Designing a minibinder against a MazG-like family protein

The target is a MazG-like family protein from Gammaproteobacteria, possibly a single domain of it.

Target sequence: MGLGDAAKFQFVHKSLEFKHPEKLKKHLLTEALVSTMNEMISQDEKWGSDRELSSFVWNAILVEEVGEVSKAILEKEGLREELVQVAAVALQWIENIDRNNR

Starting binder: DDEDETEEERRRRLARIARLDPQKAKLYAMIQYVLNQRAQLGGSDLSPDEQAEQYDRSNRQILMLLAQYFQLRAERRRAAQ

Backbone model:
């Protein structure tokens, strides 16, 4: 699929209701992983895909995101989004560690 | 009102990925396609049992595509070193 044809896809914003939702197997992790993939893609675009940061810097980034989680809890808004950001940062930090252990 | 992610936002993300890595863009688009097909199952002509089977199949497909996406991401990072 070419870049110039991306506008040809019809993406549906919302899932249509199931008449028998009790028949569905739960796939909760699938949703979390899709959200995390999307966030990692966004962060790669903003900051680069192969960041080489010290653990002190990685930890500062992670703590900032955890602070946003606390803020989201207090404001009763955006908790899921902030947790997705925490997951993305943790995965990228792990990648940096593993890259350097070679 | 704005939802979690609009169609325009998904298109822009696909365009950004494709500019940097056409293979990643293909996997992203395939994931979006399966997500969209899954989203439409509730309104389809399939029986409830068939809908549940296809829902499960779609989720397994998405997980498989996610694994491929992350594997490609890992391969690209090693090649860049």
């Amino acid at each position: 699929m070419g870049l110039g044809d991306a506008a040809k896809f019809q993406f549906v914003h919302k899932s249509l209701e199931f008449k028998h939702p009790e028949k569905l197997k739960k796939h909760l992790l699938t949703e979390a992983l899709v959200s995390t993939m999307n966030e990692m893609i966004s962060q790669d675009e903003k900051w680069g895909s192969d960041r080489e940061l010290s653990s002190f810097v990685w930890n500062a980034i992670l703590v900032e995101e955890v602070g946003e989680v606390s803020k989201a809890i207090l404001e009763k808004e955006g908790l899921r989004e902030e947790l997705v950001q925490v997951a993305a940062v943790a995965l990228q930090w792990i990648e940096n560690i593993d890259r350097n252990n070679r | 009102d704005d939802e979690d992610e609009t169609e325009e936002e998904r298109r822009r993300r696909l365009a950004r990925i494709a500019r940097l890595d056409p293979q990643k863009a293909k996997l992203y688009a395939m994931i979006q396609y399966v997500l969209n097909q899954r989203a439409q199952l509730g309104g389809s002509d399939l029986s409830p049992d068939e809908q549940a089977e296809q829902y499960d199949r779609s989720n397994r497909q998405i997980l498989m595509l996610l694994a491929q996406y992350f594997q490609l991401r890992a391969e690209r990072r090693r090649a860049a070193q």

All structures and binding outcomes here are computational predictions, and none has been measured.

1. There is reason to expect that A52→E with R60→D weakens binding relative to the starting design, our reference. A52 rests against target K23, whereas E52 only grazes target E17, and position 60 has no steady partner in either form. The binder shifts, and its first helix loses contacts with target F11, V12 and M37.

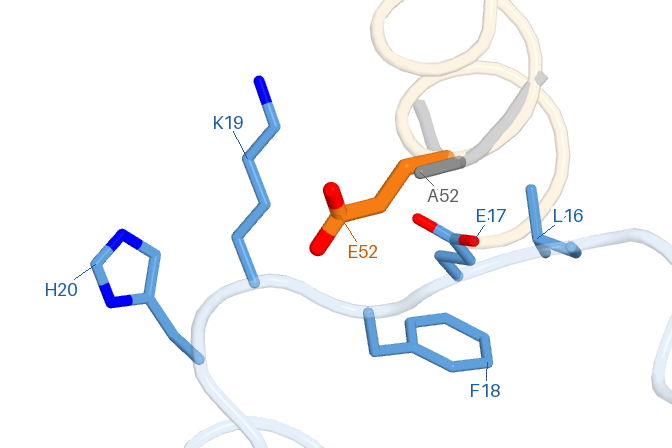
A52→E near target E17, F18 and K19, with the old binder laid onto the new pose; old side chains are gray, new ones orange and target residues blue. Here and below, any dashes link polar atoms that lie close in one sampled model; the description keeps to bonds found in a majority of the models.

2. In the A52→E, N59→D mutant, predicted recognition of the target is poorer than in the reference. E52 now forms salt bridges with target K23 and K26, and D59 hydrogen-bonds to target H27, which N59 lay against. But the binder moves, giving up first-helix packing on target F11 and M37. Attractive charge pairs need not improve the whole interface.

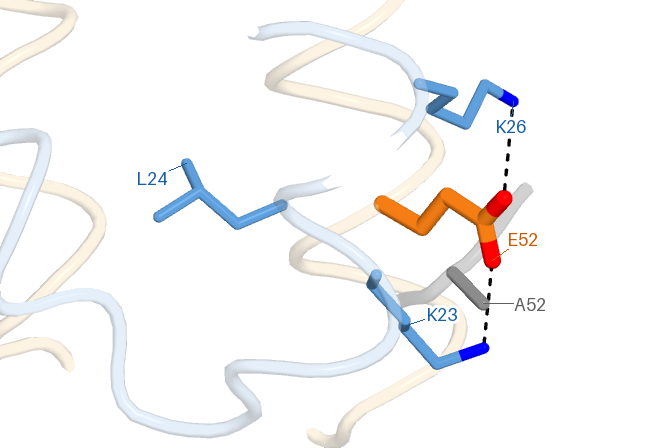
A52→E with target K23, L24 and K26.

3. Here's the takeaway for E5→D with D56→N: predicted binding deteriorates sharply. Binder E5 has no steady partner, while D56 hydrogen-bonds to target H27. The mutant cannot be placed reliably, so its contacts are unknown. Removing an acid beside the target's lysines is a plausible cause, though neither mutation is tested alone.

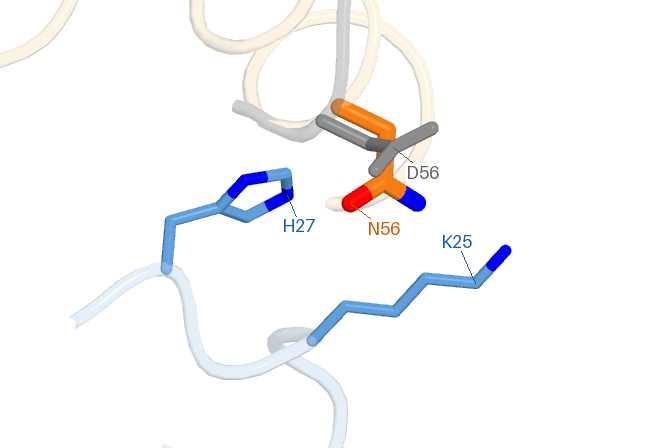
D56→N, laid onto the reference pose, with target K25 and H27.

4. We can expect R11→Q with Y55→L to make binding much weaker. Binder R11 only brushes target A7, but Y55 packs against target F18 and L24. No dependable model of the complex emerges. The smaller leucine may fill this site poorly in the starting pose, although R11→Q could also contribute.

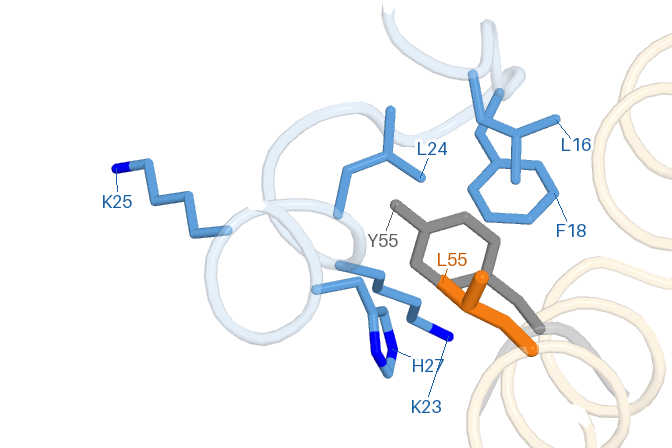
Y55→L with target L16, F18, L24 and H27.

5. With E5→K and E7→R, modelled recognition is poorer than in the reference. Neither new side chain holds a steady contact, and of the old pair only E7 even grazes the target, at Q10 and H13. The binder shifts and loses contacts with target F11, V12 and L16, for reasons the mutated residues' own contacts do not explain.

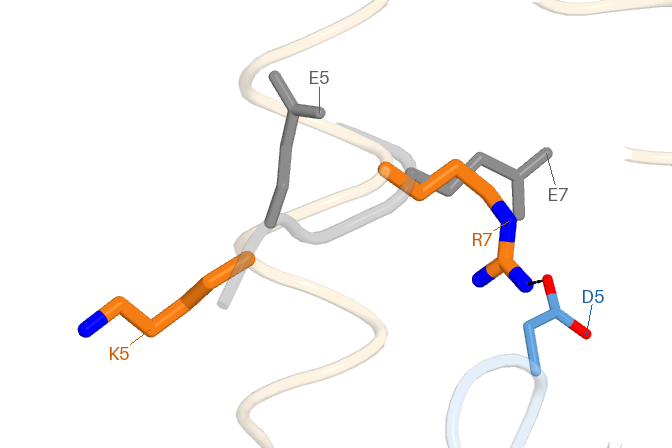
E7→R and E5→K near target D5, with the old binder laid onto the new pose.

6. The takeaway for R10→M with R73→Q is that predicted binding falls steeply. Binder R10 lies against target F11, while R73 packs on target M40 and forms salt bridges with target D44 and E95. The mutant's placement is uncertain. Glutamine is shorter and neutral, so losing those charge pairs is a likely, though unisolated, cause.

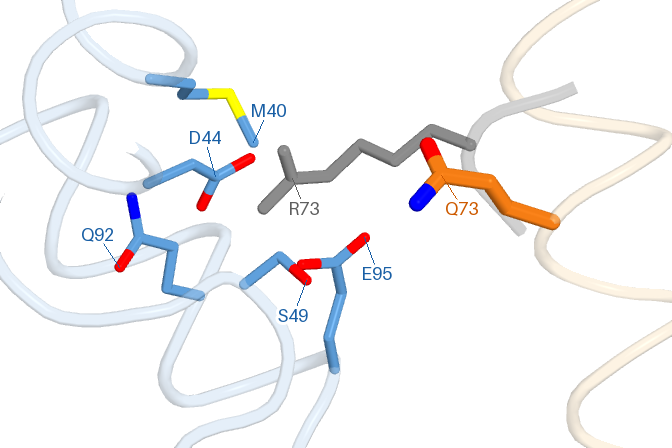
R73→Q, laid onto the reference pose, with target M40, D44 and E95.

7. There is reason to expect that P48→Y with F70→R makes binding far weaker. Binder P48 sits against target H20 and K23, and F70 against target M37 and M40. No trustworthy pose results. Either mutation could be responsible: one puts a bulky ring where a compact one fits, and the other brings a charge to a hydrophobic patch.

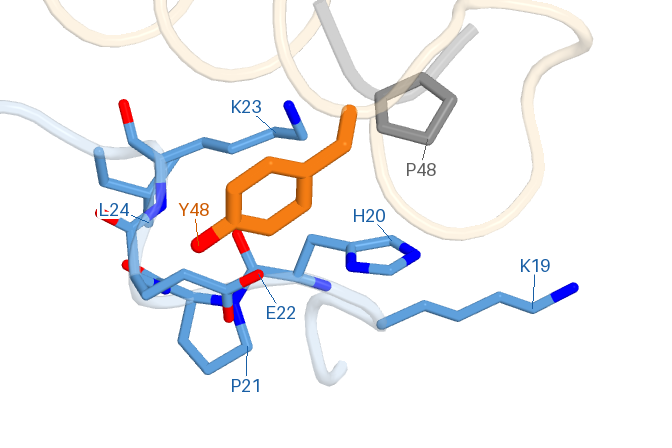
P48→Y, laid onto the reference pose, with target K19, H20 and K23.

8. In the R38→K, Y69→W mutant, predicted recognition improves over the reference. W69 covers target M37 and I41 as the tyrosine did, and its larger ring may suit these nonpolar side chains better. K38 gives up the arginine's salt bridge and only skims target F18 and E31. The credit cannot be divided, and both mutations enter the reference.

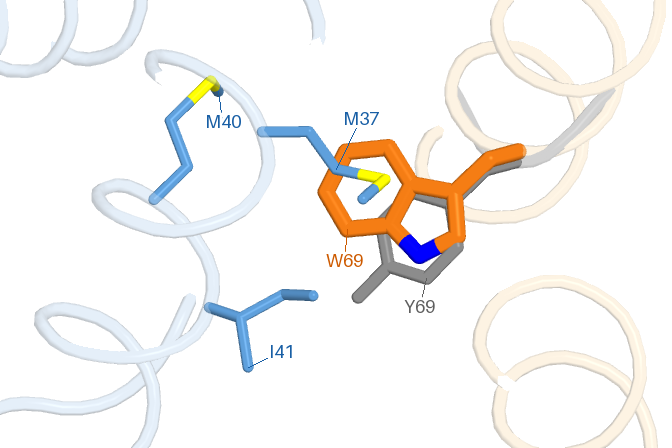
Y69→W with target M37, M40 and I41.

9. Here's the takeaway for A52→E with R60→D, now alongside K38 and W69: predicted binding improves. Where A52 touched only target K23, E52 nestles among target F18, K19 and K23, hydrogen-bonding to the backbone of K19 and H20 and to H20 itself. R60 merely grazed target H27, but D60 forms a salt bridge with target K26. As the binder shifts, its K38 engages target H27 and E31.

Acids suit this lysine-rich region, yet the same pair lost in mutant 1, so its value evidently depends on the rest of the binder. Both mutations join the reference.

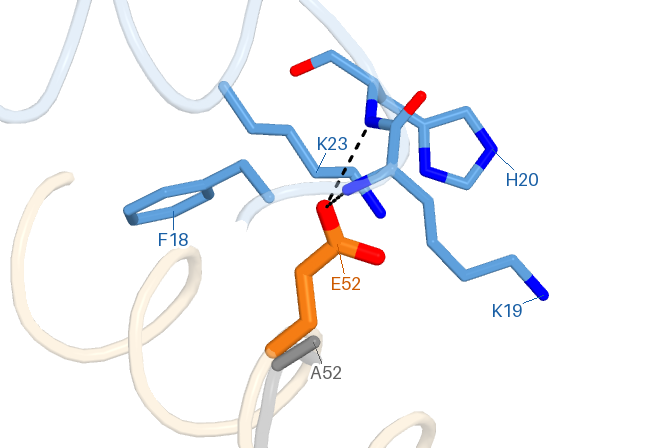
A52→E with target F18, K19, H20 and K23, the old binder laid onto the new pose.

10. We can expect D60→P with W69→P to weaken binding greatly. The mutations remove the acid paired with target K26 and the ring covering target M37 and I41, and no reliable complex is found. Proline also lacks the backbone NH that helices need, so the binder's second helix may be distorted.

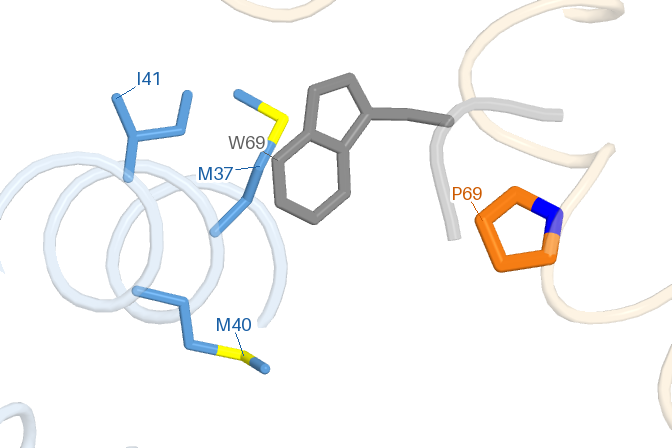
W69→P, laid onto the reference pose, with target M37, M40 and I41.

11. In the E52→T, Y55→I mutant, predicted recognition about equals that of the reference, which we keep. T52 lacks the glutamate's hydrogen bonds but packs on target L16 and H20. I55 meets target V12 in place of L16, F18 and H27. New packing perhaps offsets the losses. Despite mutant 4, then, an aromatic ring at binder position 55 is not always required.

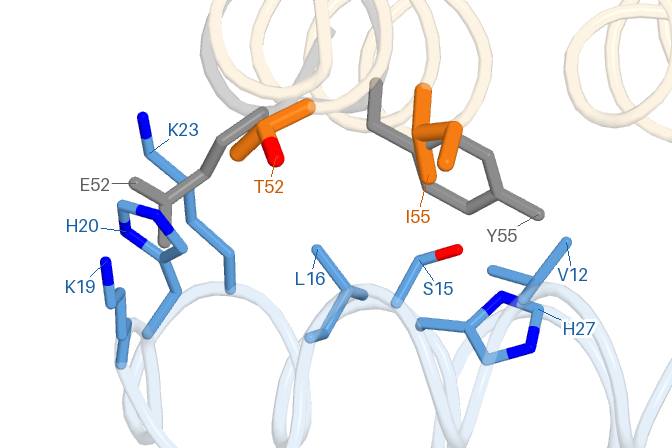
E52→T and Y55→I with target V12, L16, H20 and H27.

12. For R13→L with L66→N, the takeaway is that modelled binding deteriorates badly. Binder R13 lies against target I41, and L66 against target L33, V34 and M37. Neither replacement keeps a steady contact, and the binder is displaced. Polar asparagine is probably a poor match for the leucine's hydrophobic site, though R13→L may share the blame.

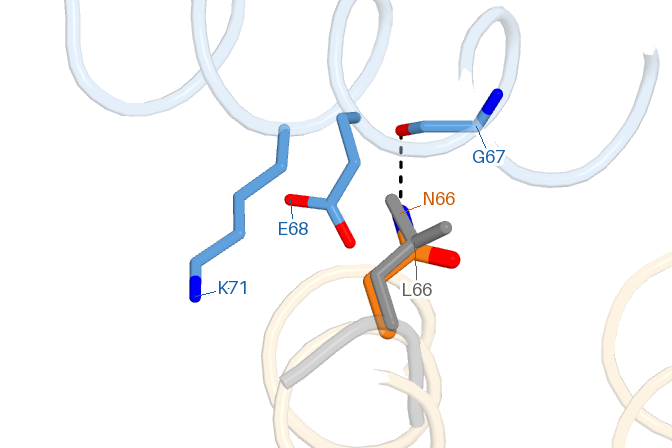
L66→N near target G67, E68 and K71, with the old binder laid onto the new pose.

13. There is reason to expect that K38→T with L66→F makes binding much weaker. The short T38 loses the lysine's hydrogen bond to target H27 and salt bridge with target E31. F66 retains only target M37 among the leucine's partners, and the pose changes. Read with mutant 12, this suggests that position 66 needs the right shape as well as hydrophobicity, although neither test isolates it.

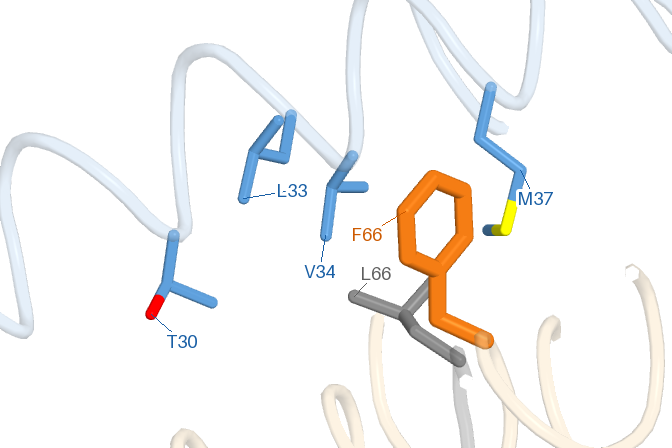
L66→F with target T30, L33, V34 and M37.

14. With D56→R and D60→S, predicted recognition is far poorer than in the reference. Both aspartates form salt bridges with target K26, and D56 also lies against target K23. The mutant has no convincing pose. Removing both acids and facing the lysines with arginine probably turns attraction into repulsion. As in mutant 3, losing D56 accompanies a large drop.

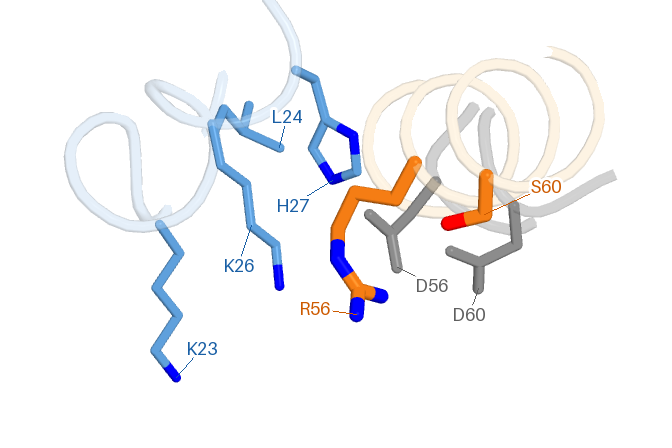
D56→R and D60→S with target K23, K26 and H27.

15. Here's the takeaway for D49→E with L63→I: predicted binding holds roughly steady. I63 packs on target K26 and T30 just as leucine does. E49 loses the aspartate's salt bridge with target K19, suggesting that this pair contributes little. The reference is unchanged.

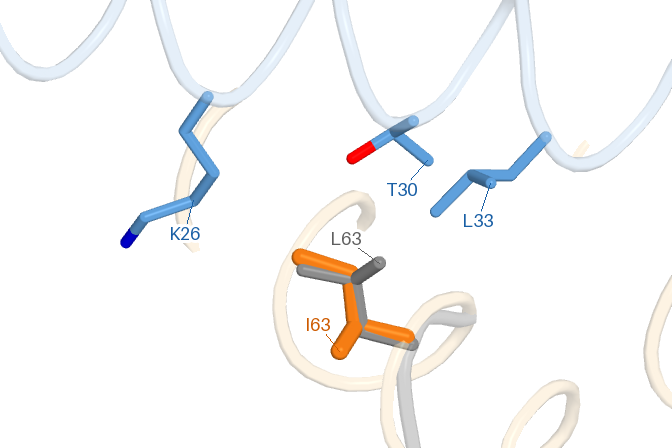
L63→I with target K26, T30 and L33.

16. We can expect Y28→A with A39→H to strengthen binding. Y28 packs on target M37 and I41, which A28 scarcely reaches. A39 has no steady partner, whereas H39 rests against target E31 and hydrogen-bonds to it. The first helix draws away from target I41, while binder I31 gains packing on target V34. The new polar contact may help, or removing the tyrosine may let the helix settle. Both mutations are kept.

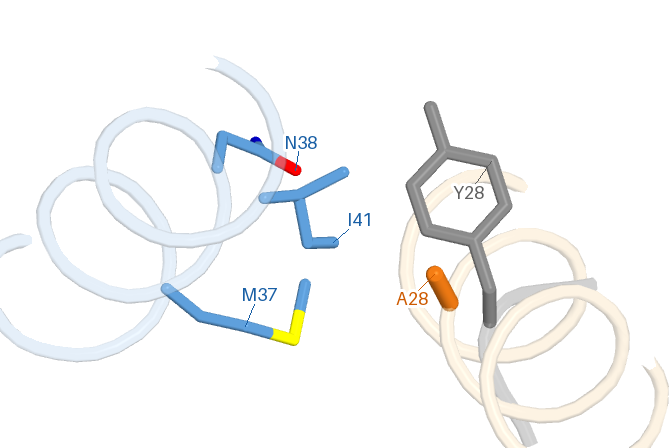
Y28→A with target M37, N38 and I41.

Mutant 16 is the best design overall, with a confidently modelled interface and far better predicted binding than the start. It carries Y28→A, R38→K, A39→H, A52→E, R60→D and Y69→W.

Final binder: DDEDETEEERRRRLARIARLDPQKAKLAAMIQYVLNQKHQLGGSDLSPDEQEEQYDRSNDQILMLLAQWFQLRAERRRAAQ

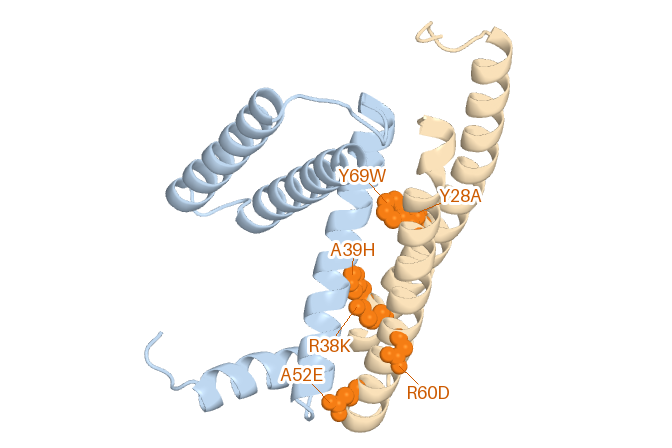
The final complex, with the target pale blue, the binder pale orange and side chains that differ from the start as orange spheres.

What does this target want? The predictions favor a binder whose second helix matches a basic, a hydrophobic and an acidic patch in turn. Binder acids D56 and D60 pair with target K26, while E52 hydrogen-bonds to the backbone at target K19 and H20. Binder L66, W69 and F70 cover target L33, V34, M37, M40 and I41, with leucine favored at 66 and a large aromatic at 69. Binder R73 supplies a long, positive side chain for target D44 and E95. From the first helix, I31 adds nonpolar packing, and K38 and H39 offer polar partners to target E31.

The predictions tolerate E49 with I63, and T52 with I55. They disfavor mutants that remove the acid at 56 or the charge at 73, shorten K38, replace L66 with a polar or bulkier residue, charge position 70, or put proline within the second helix. Since every mutation comes paired with another, these preferences are inferences, and each is worth rechecking when the binder around it changes.